# Notebook on a minibinder for a YlbF family regulator

Target: YlbF family regulator from Clostridiaceae (the sequence may be one domain of it).

Target sequence: MIKVHEKAQELADAMKDNETVVAYREAVKKLEQDEQKKQMVKDFRDLQFAAYNDKMTKGDVSDETRKQMEDLVSVIALNTEVSAYLETEQNFTILFNDIMKVINEAIGVDIIG

Starting binder sequence: GESLEEEYEKEYFAIAKELGVSSDDASDFWEDLFDAAKKKKYSPRELRALHIIALNFLFFWAAMSKYAKSQ

Predicted structure:
């Protein structure tokens, strides 16, 4: 399996300098330097879990959670570094999913793990 | 032409399909977020933030669904 590992390394090298990956890496570095913005992202993640849990346990997002979601839109809209972090993370995830789709189609199995 | 909201809607549901998120779940999240946007008349910057948030919820939901299946 040396050939497979060699091609994986070539893919990794291409990804390392890819503009989408670079932008995500830079946004992470900027976020890590600002405790307030890190807290905003943490609050967003906590809200994602709360909404998911409401759906699973109550069948719908609670009014309290929905109100918090609306408030968070305004906060994130005003914070360009938090918005950029979330956007570059999404772009990276799209790139990663596209790569996995190529692999899955080529090998004839749909394994996303 | 197509409004910014309509463009975001198309992108959101296309991504939901690629992620394997059911159309019911995707519609629920869309309505929760964008119904408020229609009532409040969000600026283009606020609509972009809303779209970013909506996509983040889709990715989160897809990840949680895969985790639950692997348990």

Structures and outcomes alike are computed, not measured: each change was judged by how a structure prediction model scored the resulting interface.

## Binder helix 3 and the loop before it

Mutant 1, Y42W/N56T/F59N, was built on the starting design. There, binder Y42, in the loop before helix 3, only grazed target E70 and V73. In helix 3, N56 lay against target F44 and hydrogen-bonded to R45 through its side chain and to Q48 through its backbone, while F59 lay against Q90, T93 and I94. The mutant was predicted to bind about as well as the start, which remained the running best. W42 now covered target S74, A77 and L78. T56 kept F44 and the backbone bond to Q48 but lost R45, and N59 kept only a hydrogen bond to Q90. The larger aromatic ring at 42 may have offset the losses at 56 and 59.

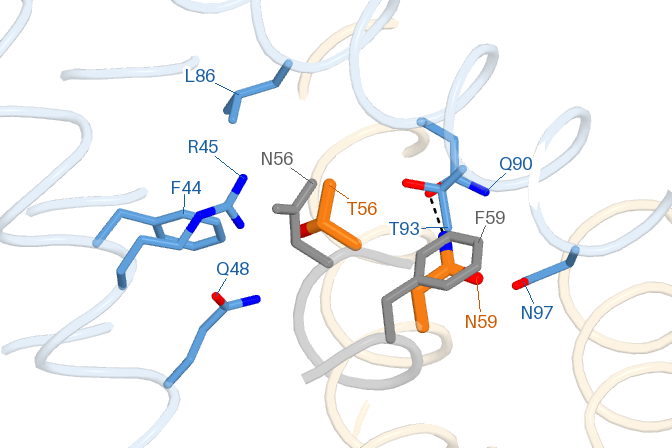
Close-up of N56T and F59N, old side chains gray and new ones orange, with target residues including F44, R45, Q48 and Q90 in blue. The close-ups each come from a single predicted structure, whose polar contacts are dashed; a bond that most other predictions lack is treated as absent in the text.

Mutant 2 was L19G/R45Y/F60L. Binder L19 (helix 1) lightly touched target N97, R45 (helix 3) lightly touched A77, and F60 (helix 3) sat against Q48, F49 and Y52. The model saw no real difference in binding, and the starting design stayed the running best. G19 lost its slight contact, Y45 kept its own, and L60 covered the same three target residues as F60 had. Leucine is also large and hydrophobic, which probably explains why it could stand in for the ring.

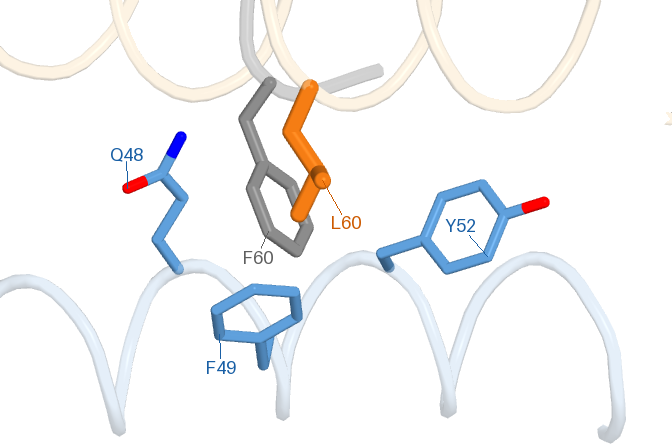
Close-up of F60L with target residues Q48, F49 and Y52.

Mutant 3, L33Y/W61M/M64W, changed three hydrophobic contacts. Binder L33 (helix 2) rested on target M69; in helix 3, W61 covered Y52 and K55, and M64 covered F49 and Y52. This mutant was less likely to bind, by the model, and was set aside. None of the three new side chains was placed reliably, so their contacts can't be read. One possible reason is that swapping large and slender side chains upset the fit around Y52, but the data don't show which substitution was responsible.

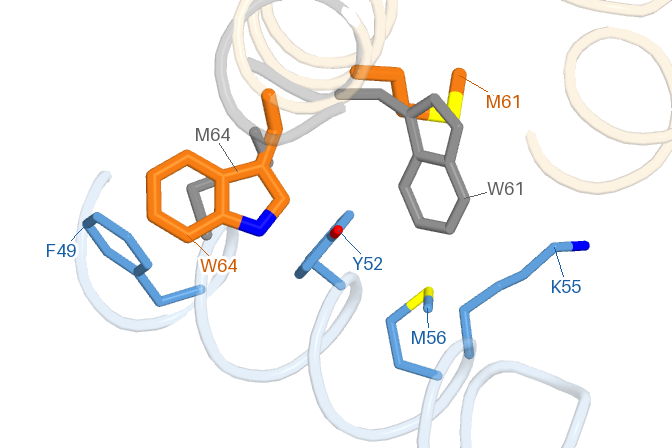
Close-up of W61M and M64W with target residues F49, Y52, K55 and M56.

## Around target V73, I76 and A77

Mutant 4 was a single substitution, A49V. Binder A49, in helix 3, made a small contact with target A77. The mutant was a better predicted binder than the start and became the running best, so V49 was carried forward. V49 touched target V73 and I76 as well as A77. Since nothing else was changed, the predicted gain belongs to this substitution, and the likely reason is that valine's extra bulk buries more hydrophobic surface. Contacts shifted elsewhere too: binder K40 now formed a salt bridge with target D71, and E46 a hydrogen bond with S74.

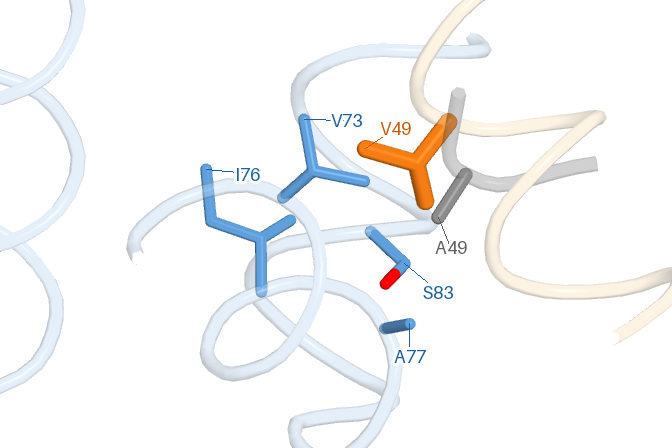
Close-up of A49V with target residues V73, I76, A77 and S83.

Mutant 5, K40T/R48N/L55D/N56Y, started from that new running best. Binder K40 (loop) paired with target D71, and R48 (helix 3) with E87. L55 lay against Q90, and N56 lay against F44 while hydrogen-bonding to R45 and Q90. The combination was expected to hurt binding badly, and the running best was kept. No new side chain had a dependable position. Two positive charges facing target acids were gone and a negative one had replaced a hydrophobic residue, which may account for much of the drop, though the four changes can't be ranked.

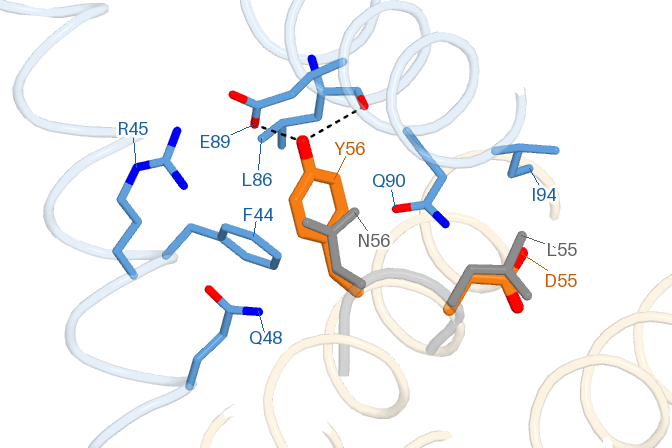
Close-up of L55D and N56Y with target residues including F44, R45, Q48 and Q90.

## Binder helices 1 and 2 alongside helix 3

Mutant 6 was I15Q/E18Y/R45M/L50I. In helix 1, binder I15 skimmed target I94, while E18 formed a salt bridge with K101 but sat near the like charge of D98. In helix 3, R45 touched A77 and hydrogen-bonded to its backbone, and L50 lay against V73. Predicted binding was essentially unchanged, and the running best stood. Q15 still skimmed I94, Y18 covered D98 and K101 with a hydrogen bond to D98, M45 kept only a light touch on A77, and I50 held V73. Trading E18 for an uncharged tyrosine removed both an attraction and a repulsion, which may be why little changed.

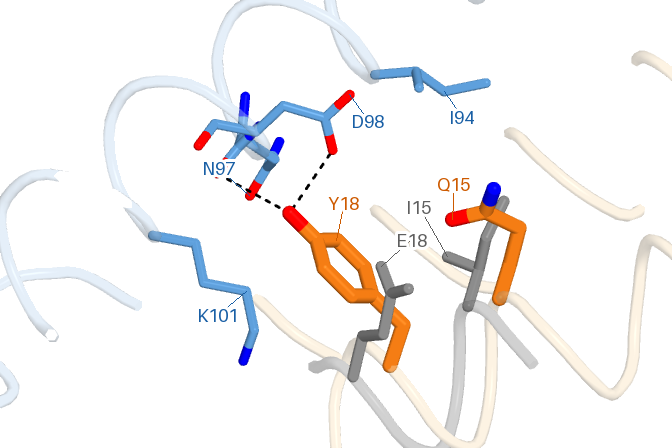
Close-up of I15Q and E18Y with target residues I94, N97, D98 and K101.

Mutant 7, D32N/Y42M/R45K/F60Y, touched several regions. Binder D32 (helix 2) paired with target R66 but lay near the like charge of D60. Y42 contacted V73 and hydrogen-bonded to the backbone of E70, R45 reached A77 and its backbone, and F60 covered F49 and Y52. By the model, the mutant was neither more nor less likely to bind, and it wasn't adopted. N32 kept a hydrogen bond to R66 and also touched V61. M42 held V73 only, K45 kept the bond to the A77 backbone, and Y60 covered F49, Y52 and Q48. Each replacement preserved part of the old contact, which fits the flat result.

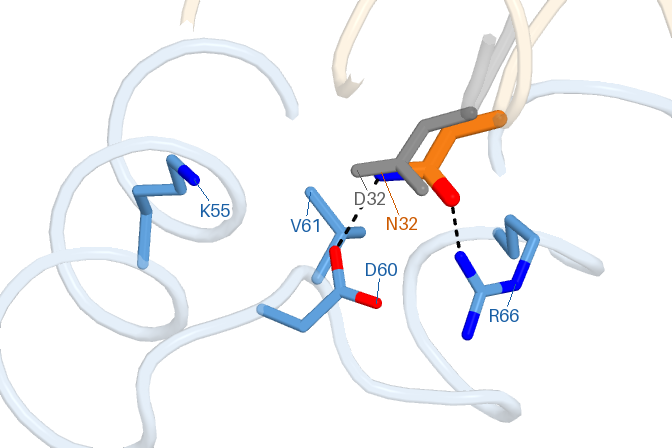
Close-up of D32N with target residues K55, D60, V61 and R66.

Mutant 8 was L19F/V49I/L55I. Binder L19 grazed target N97, V49 touched V73, I76 and A77, and L55 lay against Q90. This mutant came out level with the running best, which was retained. F19 reached T93, I94 and N97, while I49 and I55 touched the same target residues as their predecessors. All three new side chains were hydrophobic, like the old ones. The contacts don't explain why the wider reach of F19 brought no predicted gain.

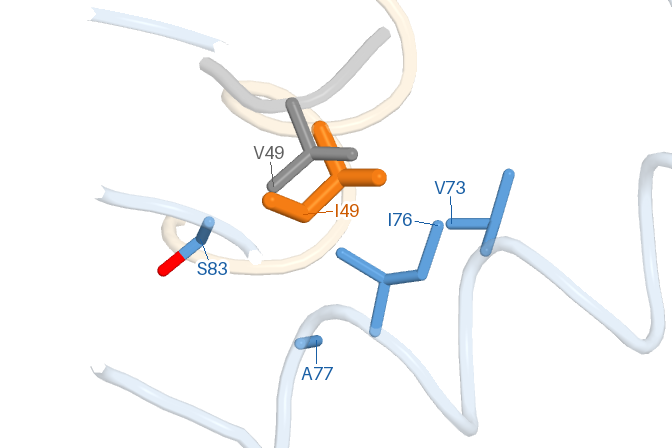
Close-up of V49I with target residues V73, I76, A77 and S83.

## Near target S74, R66 and I112

Mutant 9 was E46R alone. Binder E46, in helix 3, hydrogen-bonded to target S74 and lay against S74 and A77. Reversing its charge was predicted to make no appreciable difference, and E46 stayed in the running best. R46 gave up S74 but still lay against A77. The surviving contact may explain the tolerance, and it suggests that the bond to S74 mattered little.

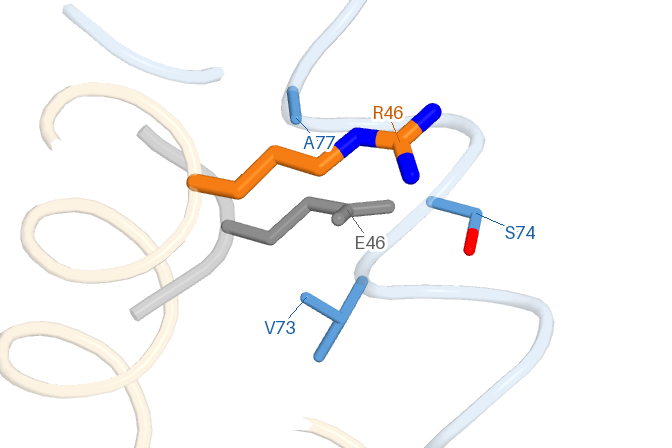
Close-up of E46R with target residues V73, S74 and A77.

Mutant 10 was D35P. Binder D35, in helix 2, made no steady contact with the target. The substitution was expected neither to help nor to hurt, and the running best was unchanged. P35 made no steady contact either. Proline often disturbs helices, so a flat result is a little surprising, and the contacts don't explain it.

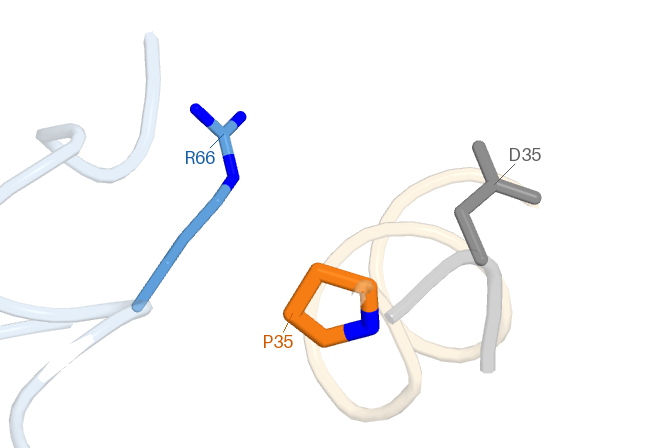
Close-up of D35P with target residue R66.

Mutant 11 was K69M, near the end of helix 3, where binder K69 also lacked a steady target contact. Predicted binding held steady, and K69 was kept. M69 of the binder, not to be confused with the target's M69, found no steady partner. A side chain that doesn't meet the target has little direct way to affect binding, which probably explains the result.

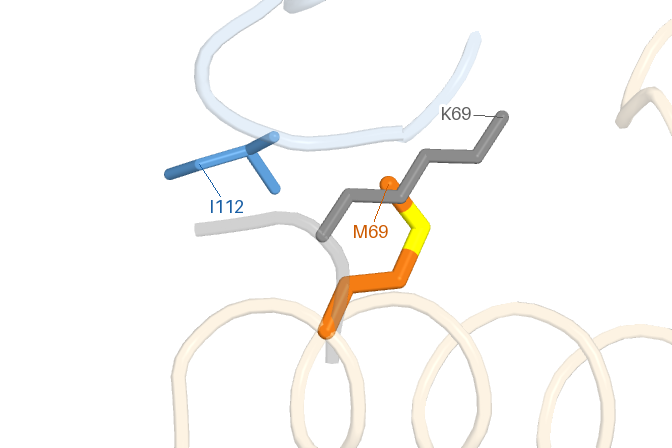
Close-up of K69M with target residue I112.

## Facing target F44, M69 and Y52

Mutant 12, E7K/I53M/W61Y, combined a remote change with two at the interface. Binder E7 (helix 1) had no steady target contact, I53 (helix 3) lay against target F44, and W61 covered Y52 and K55. It was a better predicted binder and became the running best, so K7, M53 and Y61 were all carried forward. K7 still met nothing, M53 touched M69 and V73 as well as F44, and Y61 kept Y52 but not K55. The longer, flexible methionine may have helped by covering more hydrophobic surface, but the three changes weren't tested apart.

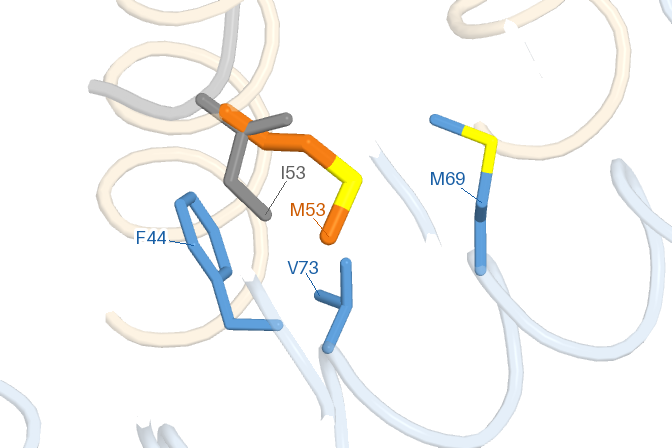
Close-up of I53M with target residues F44, M69 and V73.

Mutant 13 was K40T/E46L/L55T. In the new running best, binder K40 sat near the like charge of target K67, E46 bonded to S74 and lay against S74 and A77, and L55 lay against Q90. The mutant was a far poorer predicted binder and was dropped. T40 had no steady contact, L46 moved to V73, and T55 still touched Q90 and hydrogen-bonded to it. These local changes look too mild for so large a drop, so the cause remains open. K40T had also been present in mutant 5, again alongside a polar residue at 55.

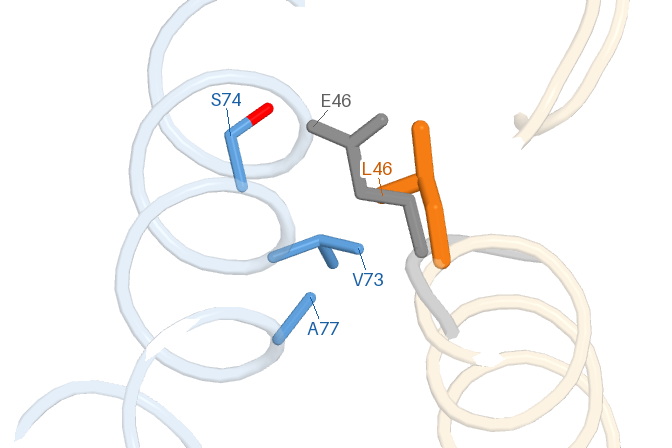
Close-up of E46L with target residues V73, S74 and A77.

Mutant 14, D35A/M53I/L55I, returned position 53 to its original isoleucine. Binder D35 had no steady contact, M53 touched target F44, M69 and V73, and L55 lay against Q90. The model rated the mutant less likely to bind, and the running best stayed. A35 remained without contact, I53 lost M69, and I55 kept Q90, although the neighboring N56 lost its hydrogen bonds there. The shorter reach of isoleucine at 53 is a plausible reason, but the grouping leaves it unproven.

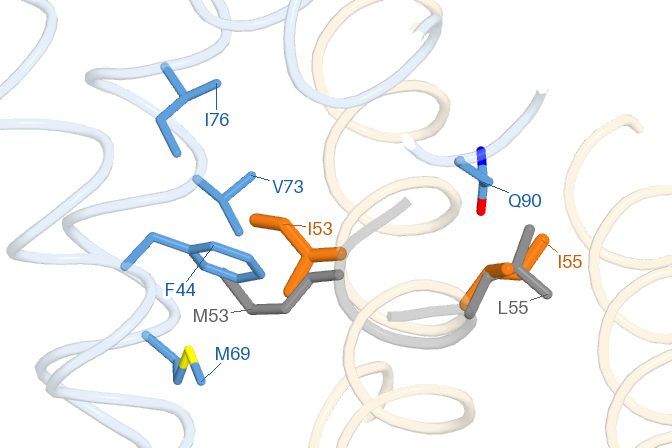
Close-up of M53I and L55I with target residues F44, M69, V73, I76 and Q90.

## Around target R66, and out to E87

Mutant 15 was D32L alone. In the running best, binder D32 (helix 2) touched target V61 and sat near the like charge of D60. The substitution left predicted binding much as it was, and D32 stayed. L32 lay against R66 and M69 instead. Contacts with V61 and E70 were lost while others formed, so gains and losses may have roughly balanced.

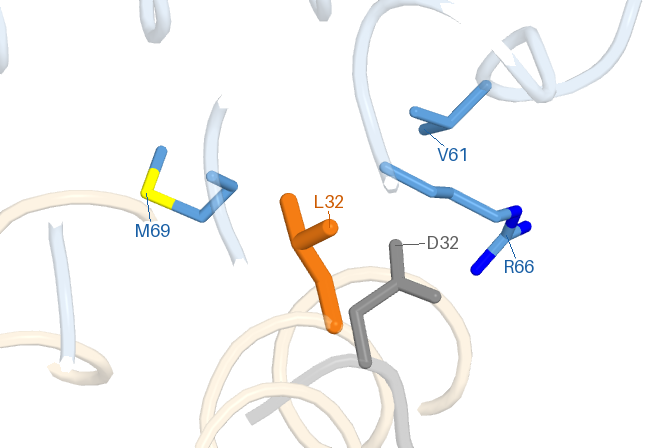
Close-up of D32L, the old binder laid onto the new pose, with target residues V61, R66 and M69.

Mutant 16, D32L/P44A/F57V/S65L, tried the same leucine in company. Besides D32, it altered binder P44 and S65, both in helix 3 without steady target contacts, and F57, which lay against target A51 and Y52. It was a far better predicted binder and became the running best, with all four substitutions carried forward. L32 again met R66 and M69, V57 touched F44, L65 grazed Y52 and M56, and A44 met nothing. M53 also gained I76. D32L alone had been neutral, so the gain must depend on at least one of the other three, possibly together with L32. Which one isn't known.

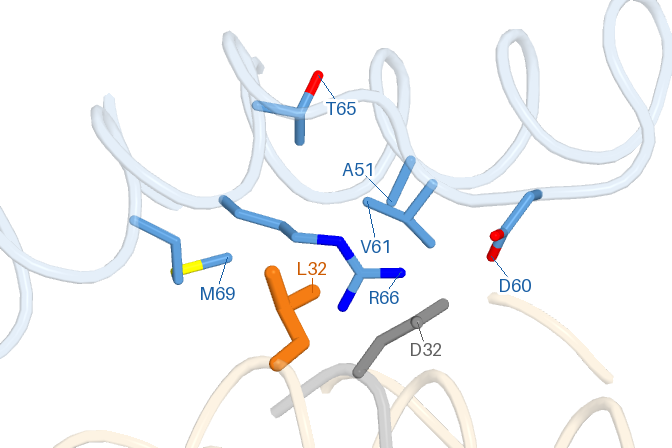
Close-up of D32L with target residues including D60, V61, R66 and M69.

Mutant 17 was L19E/D28G/I52R/L55A. Binder L19 grazed target N97, D28 (helix 2) paired with K55 while lying near D60, I52 (helix 3) covered L86 and E87, and L55 lay against Q90. The set was expected to hurt binding severely and was rejected. E19 still grazed N97, G28 lost K55, and A55 barely reached Q90. R52 gained a salt bridge with E87 but gave up L86. The lost charge pair and reduced hydrophobic contact probably outweighed that new bridge, though no single change can be blamed.

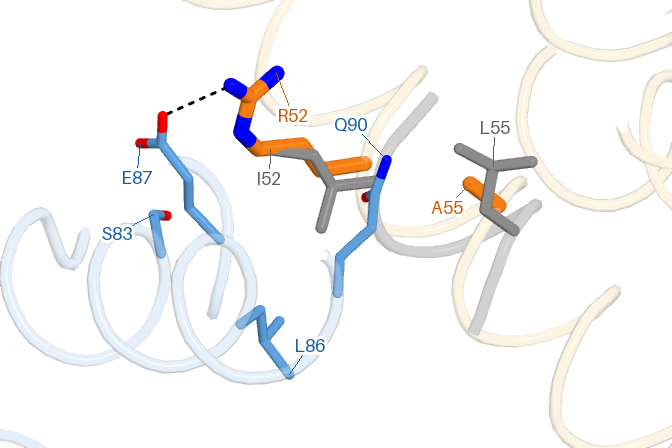
Close-up of I52R and L55A with target residues S83, L86, E87 and Q90.

The overall best was therefore mutant 16, a far better predicted binder than the starting design. It carried E7K, D32L, P44A, A49V, I53M, F57V, W61Y and S65L.

Final binder sequence: GESLEEKYEKEYFAIAKELGVSSDDASDFWELLFDAAKKKKYSARELRVLHIMALNVLFFYAAMLKYAKSQ

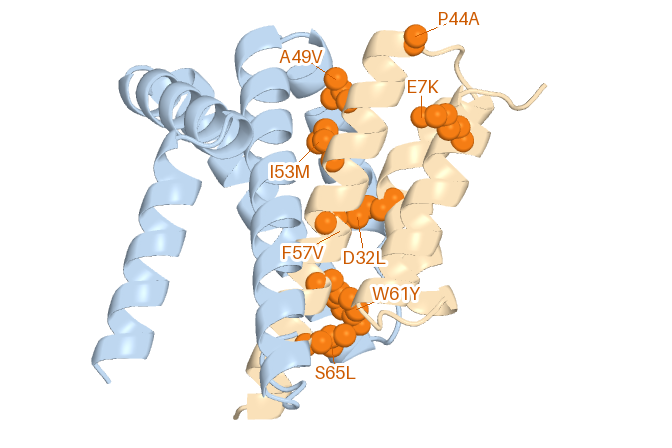
The whole final complex, target pale blue and binder pale orange, with side chains that differ from the start shown as orange spheres.

## What this target wants from a binder

The predictions favor a mostly hydrophobic helix 3 lying over target F44, V73, I76 and A77. Position 49 gives the clearest lesson: valine beat alanine on its own, and isoleucine held level in a group. Position 50 accepted leucine or isoleucine. At 53, methionine arrived with a gain and its removal came with a loss, both times in company, so it is favored but not proven. Valine at 57 also came with a gain that can't be assigned to it.

Near target F49 and Y52, position 60 accepted phenylalanine, leucine or tyrosine. An aromatic residue looks preferable at 61, where tyrosine came with a gain and methionine with a loss. Methionine at 64 is the safer choice, since tryptophan appeared only in a poorer mutant.

Beside target Q90, position 55 favors leucine, with isoleucine less certain. Aspartate, threonine and alanine there all appeared in far poorer mutants, always with other changes. At 56, asparagine or threonine was tolerated, while tyrosine appeared only in a large loss.

Charge should complement the target: an acid at 28 faces K55, and arginine at 48 faces E87. Both are worth keeping, though their removal was never tested alone. Lysine at 40 also deserves caution, because threonine there accompanied two large losses. At 52, a hydrophobic residue covering L86 looks safer than arginine, despite the latter's salt bridge with E87.

Other positions leave more freedom. Changes at 35 and 69 did little on their own, as did E46R and D32L, and position 45 tolerated several residues within groups. The predictions advise against trimming hydrophobic contacts, putting polar groups in their place, or crediting one substitution with the result of several.